Client: The target is the head completion protein: MKALFITLEELKRKSIIDGNVDTDKLIQFVEVAQDTYIQTQLGTVLYDKLQTDITSDSLTGNYSTLVNTYLKPMLIWFSQSEYMKYAAFQISNGGVFKHRSENSDSASLEEINNLVHQAKTTADFYTQRFLDYMDQNSELYPEYTANQDGGMYPERDQNMTGWVL

The starting design is a 64-residue minibinder: SDDEDFYEEIVANMLKMLELVEKFLEIKRNGDGDEDVPPSILQQISQMQSNLEQMMEEYDEANQ

Predicted complex (target, then binder):
Amino acid sequence: MKALFITLEELKRKSIIDGNVDTDKLIQFVEVAQDTYIQTQLGTVLYDKLQTDITSDSLTGNYSTLVNTYLKPMLIWFSQSEYMKYAAFQISNGGVFKHRSENSDSASLEEINNLVHQAKTTADFYTQRFLDYMDQNSELYPEYTANQDGGMYPERDQNMTGWVL
Amino acid sequence: SDDEDFYEEIVANMLKMLELVEKFLEIKRNGDGDEDVPPSILQQISQMQSNLEQMMEEYDEANQ
Repeated sequence: MKALFITLEELKRKSIIDGNVDTDKLIQFVEVAQDTYIQTQLGTVLYDKLQTDITSDSLTGNYSTLVNTYLKPMLIWFSQSEYMKYAAFQISNGGVFKHRSENSDSASLEEINNLVHQAKTTADFYTQRFLDYMDQNSELYPEYTANQDGGMYPERDQNMTGWVL
Repeated sequence: SDDEDFYEEIVANMLKMLELVEKFLEIKRNGDGDEDVPPSILQQISQMQSNLEQMMEEYDEANQ
């Protein structure tokens, strides 16, 4: 079972929005952002550890700080960027469905793409803050260090390639 | 807790943005794209994203 790092279920239960379509769309984009950007930053071992802690209601201490202070901001802005990309795609398809108008679609697409870029830039800022935190506190998170050793060696075979030549 | 209240407000603002984006997309579907693009909706969406950025900056400062 996948656990989200944002507490969307509390808002969903308090929501008066009867359609639930917009809430369901937000959840989908949060899931995509978490799977695409957050899981890869954490690596498999730390990600599975956090999933277990959240699912068993045992997220505490340094791992609670990691999720609440460092991962949630990343997830918020990656989710925002992913949603705006979806909107840009819908604008392009809208031109195909009704009437091709490159002038209107190009202006709207440019404005939405600006929002994508702004959200991505903010997400990258919070990603760097996460990376800086992990670099200075790696001893608190052995699951992070273990995953980097296991996952990084194949991509860093540049030394081995030079060696073989 | 204060962290839960803050992120609940963040998600509420994301839902409001989602509603505006869906309204904009519906206008595009139902009309001629050239004549029915209301600049004010896209400006509202952009303003909400900037407000979200400001909310998170203020939260970060309060927790440091």

Consultant: Every structure and effect on binding here is computed rather than measured.

Client: The binder's Glu19, in helix 1, only grazes the target's Ile17 and Asp22. Real talk, is threonine in its place bad news for binding?

Consultant: No, good news: predicted binding rises sharply, and this variant becomes the reference, the design to build on. Thr19 rests against the target's Val21. A short, uncharged side chain may fit that loop more easily, at least in this background.

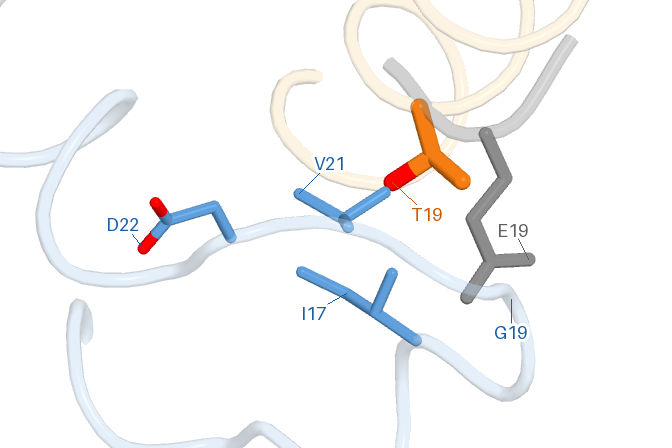
Threonine (orange) in place of Glu19 (gray), with the target's Ile17, Val21 and Asp22 (blue). These views use one predicted model apiece and draw its polar contacts as dashes; a bond that most other predictions lack is treated as absent in the text.

Client: Asp3, in binder helix 1, has no stable partner. Is methionine in its place expected to increase affinity?

Consultant: No, a decrease is expected, so Asp3 stays. Methionine finds no partner either. Elsewhere, contacts with the target's Trp77 and Tyr86 disappear, but nothing local explains why.

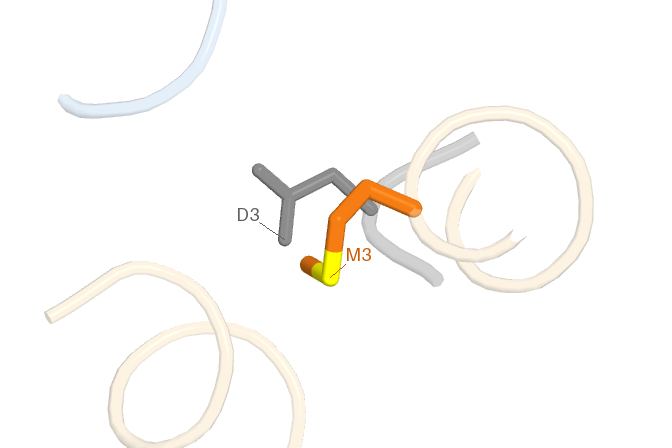
Methionine in place of Asp3, with no target residue near enough to draw.

Client: Val11, in binder helix 1, packs against the target's Ile6 and Leu11. Would glycine in its place be considered affinity-maturing?

Consultant: No, it erodes predicted affinity severely. Gly11 merely brushes the target's Glu10. Removing the side chain probably leaves a hydrophobic patch uncovered, and glycine also tends to destabilize helices.

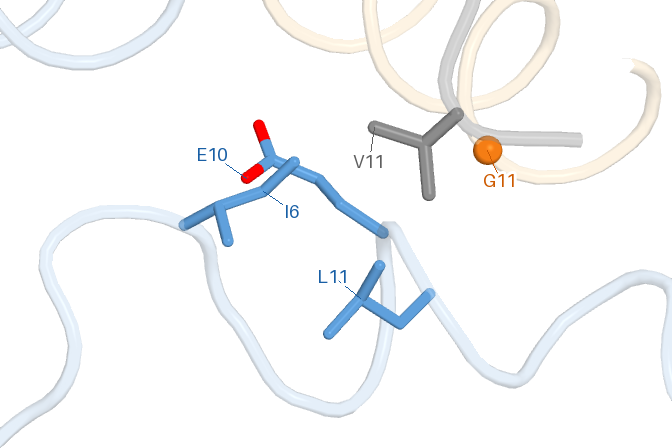
Glycine in place of Val11, beside the target's Ile6, Glu10 and Leu11.

Client: The binder's loop residue Gly31 has no steady contact, while Met56 in helix 2 touches the target's Pro73, Ile76, Trp77 and Tyr126. True or false: threonine in place of Gly31 with tryptophan in place of Met56 would outperform the reference.

Consultant: False, it is predicted to underperform badly. The binder cannot be placed on the target with confidence. Tryptophan may be too bulky for that pocket, though the loop substitution could also be responsible.

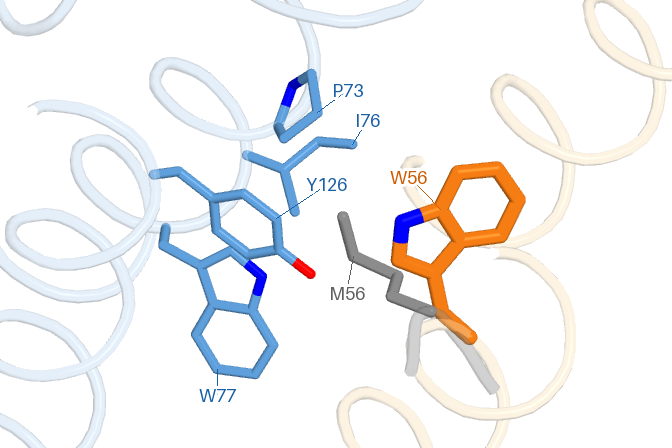
Tryptophan in place of Met56, overlaid on the earlier pose among the target's Pro73, Ile76, Trp77 and Tyr126.

Client: Is phenylalanine in place of Met56, against those same four target residues, bad news for binding?

Consultant: No, good news: modelled binding rises, and this is the new reference. Phe56 keeps all four partners, and the binder's Asp3 now reaches the target's Asn68. A single rigid ring plausibly fills this partly aromatic pocket better than flexible methionine.

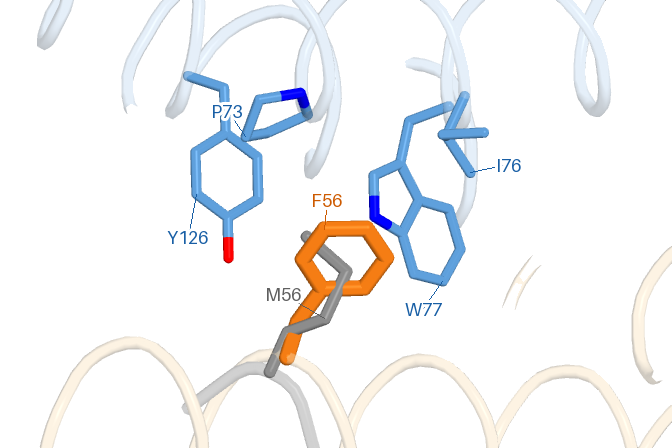
Phenylalanine in place of Met56, among the target's Pro73, Ile76, Trp77 and Tyr126.

Client: In binder helix 1, Glu8 touches the target's Glu10, and Lys28 forms a salt bridge with the target's Asp105. Is arginine in place of Glu8, with leucine in place of Lys28, expected to increase affinity?

Consultant: No, a large decrease is expected, and the binder shifts position. Leu28 trades the salt bridge for packing against the target's Ile91, Val96 and Phe97, while Arg8 sits near the target's Arg13. Repulsion between the arginines may contribute, but this variant cannot separate the substitutions.

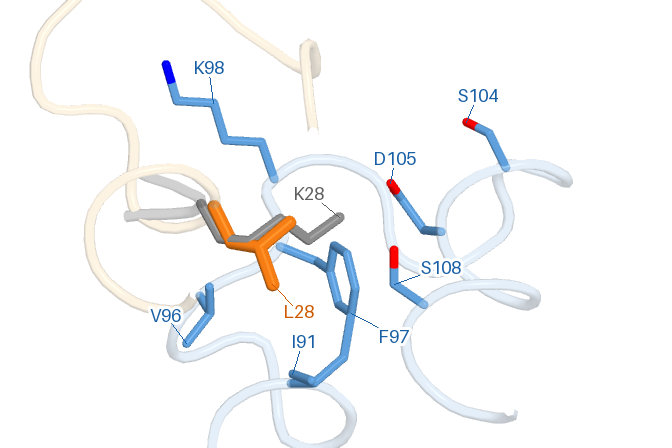
Leucine in place of Lys28, near the target's Ile91, Val96, Phe97 and Asp105.

Client: Leu52, in binder helix 2, leans on the target's Trp77. Would arginine in its place mature affinity?

Consultant: No, computed affinity erodes steeply, and no reliable bound arrangement emerges. The likely cause is the cost of burying a charge where leucine supplies hydrophobic packing.

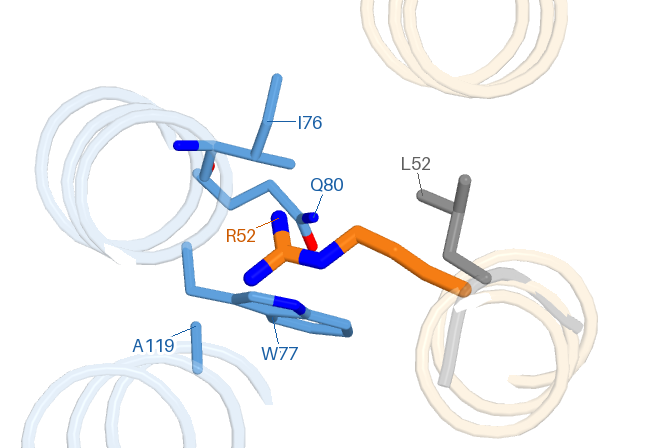
Arginine in place of Leu52, overlaid on the earlier pose near the target's Ile76, Trp77 and Gln80.

Client: Gln49, in the same helix, touches the target's Trp77 and Leu115 and hydrogen-bonds to the latter's backbone. True or false: glycine in its place would outperform the reference.

Consultant: False, it is predicted to fall far short. Gly49 hardly reaches Trp77, and the binder's Leu42 loses the target's Ser108 and Ile112. Glutamine's combination of packing and hydrogen bonding seems to anchor this helix.

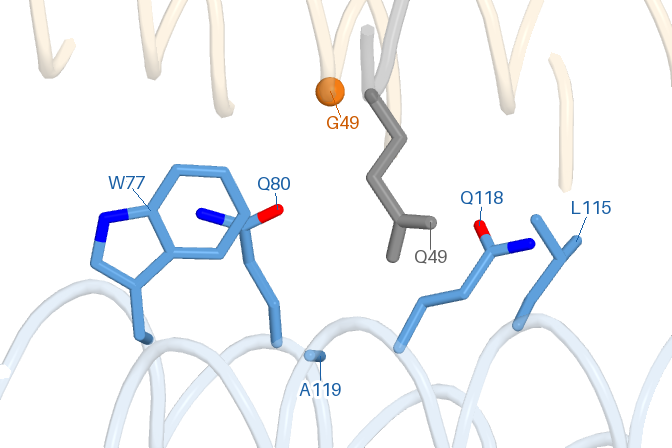
Glycine in place of Gln49, near the target's Trp77, Gln80 and Leu115.

Client: The binder's Glu35 sits in a loop with no lasting target contact. Real talk, is alanine in its place bad news?

Consultant: No, it's neutral news for predicted binding, and the reference stands. Alanine makes no steady contact either, so this side chain probably matters little.

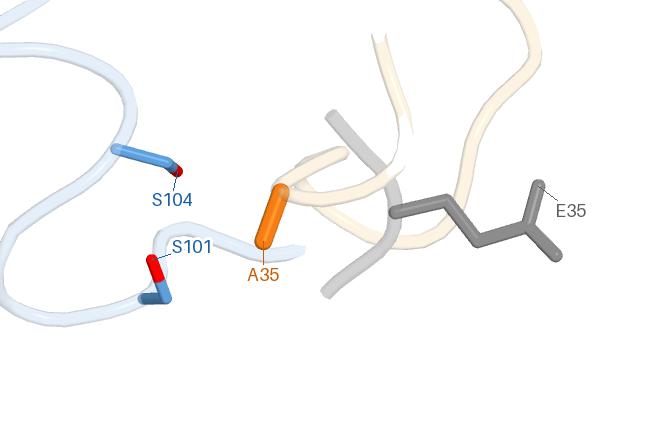
Alanine in place of Glu35, with the old binder overlaid on the new pose near the target's Ser101 and Ser104.

Client: The binder's Asp3 now touches the target's Asn68. Is glutamine in its place expected to increase affinity?

Consultant: No, essentially no change is expected, so Asp3 remains. Gln3 keeps that contact and hydrogen-bonds to the target's Thr69. Packing lost elsewhere, at the target's Glu10 and Ile112, may offset the gain.

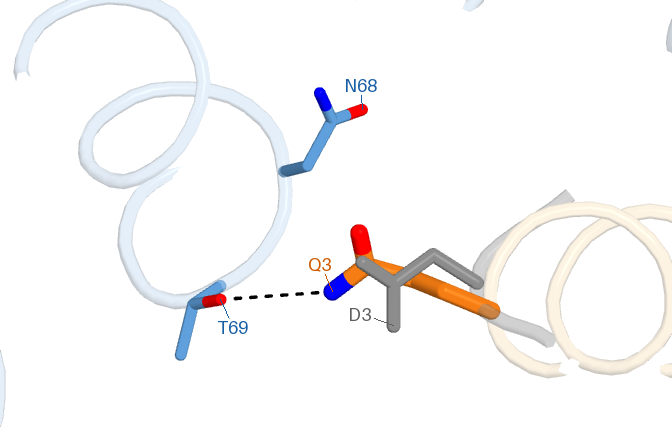
Glutamine in place of Asp3, beside the target's Asn68 and Thr69.

Client: Leu18 in binder helix 1 contacts the target's Leu26 and Tyr83, and Glu53 in helix 2 contacts the target's Trp77. Would phenylalanine in place of Leu18, with isoleucine in place of Glu53, count as affinity-maturing?

Consultant: Yes, the pair matures predicted affinity, and both join the reference. Each keeps its old partners. Phe18 adds the target's Gln80 and hydrogen-bonds through its own backbone to Tyr83, while Ile53 adds the target's Gln118. Broader nonpolar packing probably helps, though neither substitution can be credited alone.

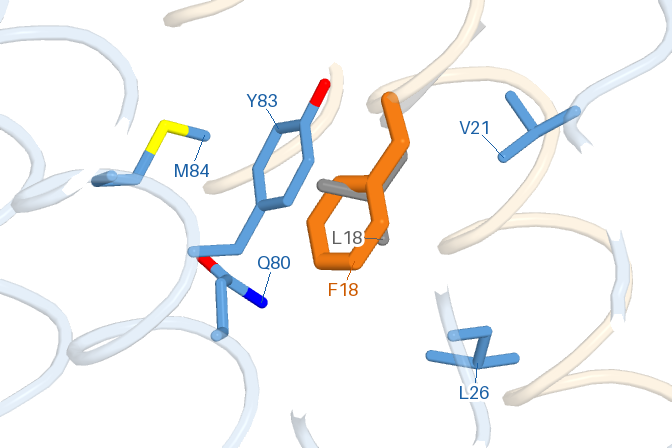
Phenylalanine in place of Leu18, among the target's Leu26, Gln80 and Tyr83.

Client: The binder's Thr19 now touches the target's Asn20 and Val21, hydrogen-bonding to the Asn20 backbone. The binder's Lys28 bridges to the target's Asp105 and hydrogen-bonds with its Ser104, Ser108 and like-charged Arg100. True or false: glutamate in place of Thr19 with leucine in place of Lys28 would outperform the reference.

Consultant: False, the two are predicted to tie, so the reference is kept. Glu19 now lies against the target's Val21, and Leu28 against its Ile91. Threonine may matter less once glutamate can reach Val21, or leucine may compensate for its loss. The salt bridge appears dispensable here.

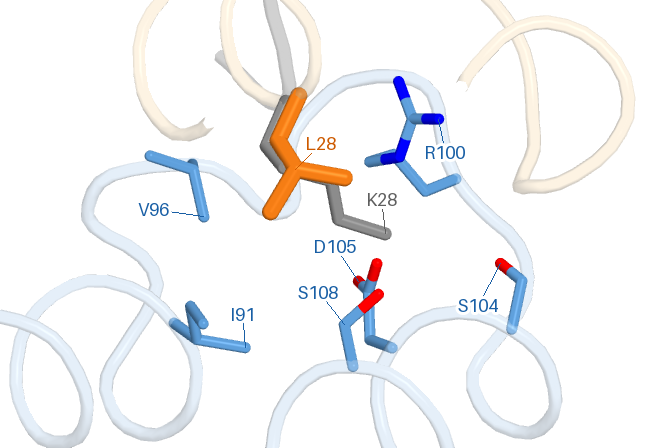
Leucine in place of Lys28, near the target's Ile91, Arg100 and Asp105.

Client: Given that same polar network, is arginine in place of the binder's Lys28 bad news for binding?

Consultant: No, the prediction is neutral, and lysine stays. Arg28 retains the bridge to the target's Asp105 and meets its Ile91, which perhaps balances the lost hydrogen bonds.

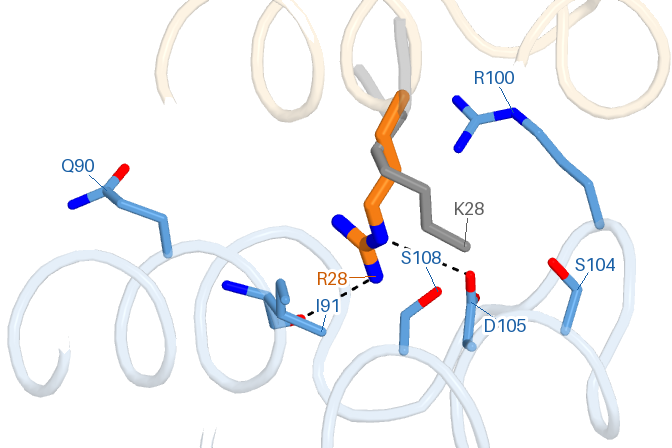
Arginine in place of Lys28, near the target's Ile91, Ser104 and Asp105.

Client: Met17 in binder helix 1 lies against the target's Gln80 and Met84, and Phe56 occupies the target's pocket of Pro73, Ile76, Trp77 and Tyr126. Is glutamine in place of Met17, with methionine in place of Phe56, expected to increase affinity?

Consultant: No, a decrease is expected. Gln17 keeps only Met84, while Met56 touches the whole pocket. Undoing the earlier phenylalanine gain could account for the drop, so glutamine's share is uncertain.

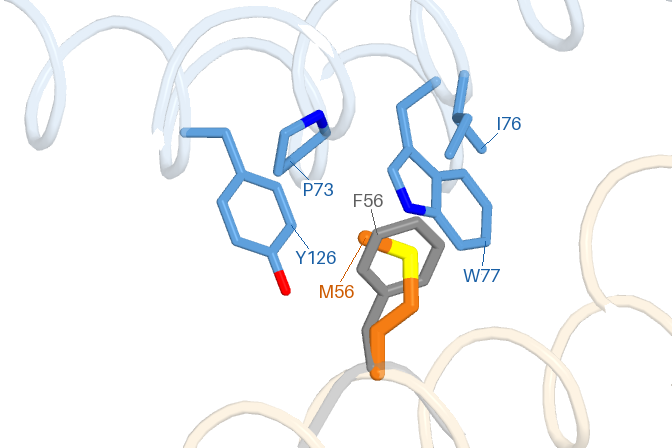
Methionine in place of Phe56, among the target's Pro73, Ile76, Trp77 and Tyr126.

Client: The binder's loop residue Gly33 shares a backbone hydrogen bond with the target's His99. Would leucine in its place, with lysine in place of Phe56 in that same pocket, mature affinity?

Consultant: No, modelled affinity erodes heavily, leaving no trustworthy complex to inspect. A charge in the hydrophobic pocket is a plausible cause, but losing glycine's flexibility could also disturb the loop.

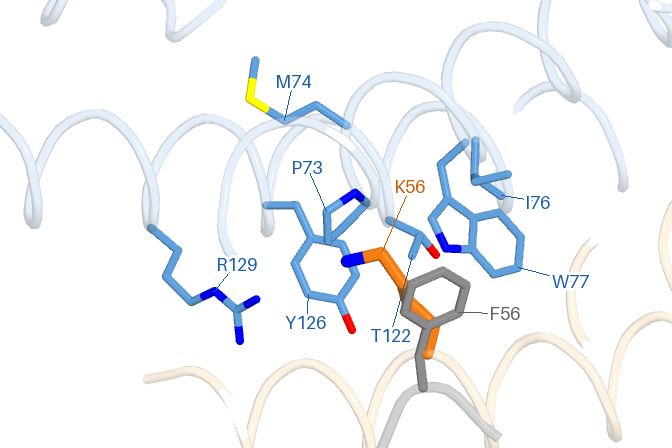
Lysine in place of Phe56, overlaid on the earlier pose among the target's Pro73, Ile76, Trp77 and Tyr126.

Client: Glu22 in binder helix 1 forms a salt bridge with the target's Lys25 and a hydrogen bond with its Tyr83. The binder's Leu52 touches the target's Trp77. True or false: leucine in place of Glu22 with tyrosine in place of Leu52 would outperform the reference.

Consultant: False, it is predicted to underperform by a wide margin. The binder shifts, Leu22 only skims the target's Asp22, and Tyr52 meets its Trp77 and Gln80. Lost polar anchoring, crowding by the ring, or both may be responsible.

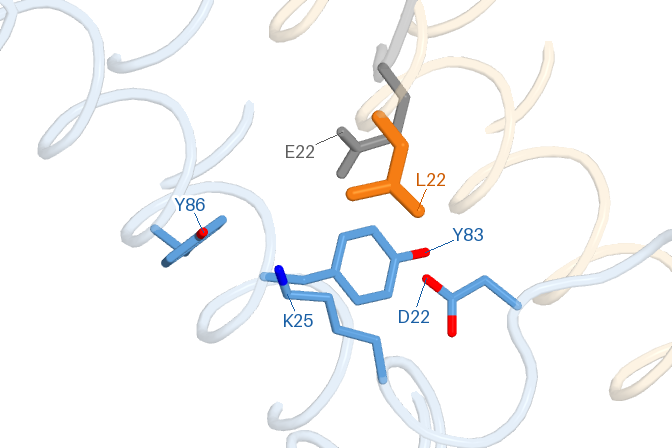
Leucine in place of Glu22, near the target's Asp22, Lys25 and Tyr83.

Client: Which design comes out best overall?

Consultant: The one with phenylalanine in place of Leu18, threonine in place of Glu19, isoleucine in place of Glu53 and phenylalanine in place of Met56. It is predicted to bind far better than the start: SDDEDFYEEIVANMLKMFTLVEKFLEIKRNGDGDEDVPPSILQQISQMQSNLIQMFEEYDEANQ

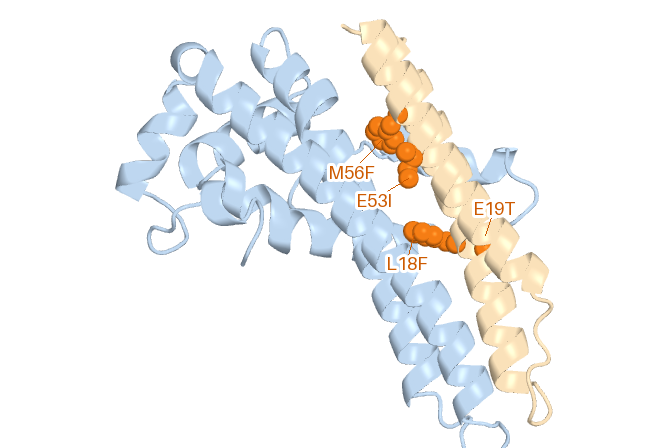
The final complex, with the target pale blue, the binder pale orange and the substituted side chains as orange spheres.

Client: So what does this target want from a binder?

Consultant: The predictions favor two helices covering the target's hydrophobic surface around Leu11, Leu26, Ile76, Trp77 and Tyr83. On the binder, that means valine at 11, leucine at 52 and phenylalanine at 56, with Phe18 and Ile53 supported as a pair. They also favor well-placed polar groups: Gln49 reaching the target's backbone, probably Glu22 pairing with the target's Lys25, and a compact threonine at 19, whose benefit may depend on context.

Binder positions 28 and 35 look more forgiving, and position 3 tolerates glutamine, though methionine fares worse. The predictions argue against glycine at 11 or 49 and arginine at 52. Less certainly, because they come only in paired substitutions, they disfavor tryptophan or lysine at 56 and a positive charge at 8 facing the target's Arg13.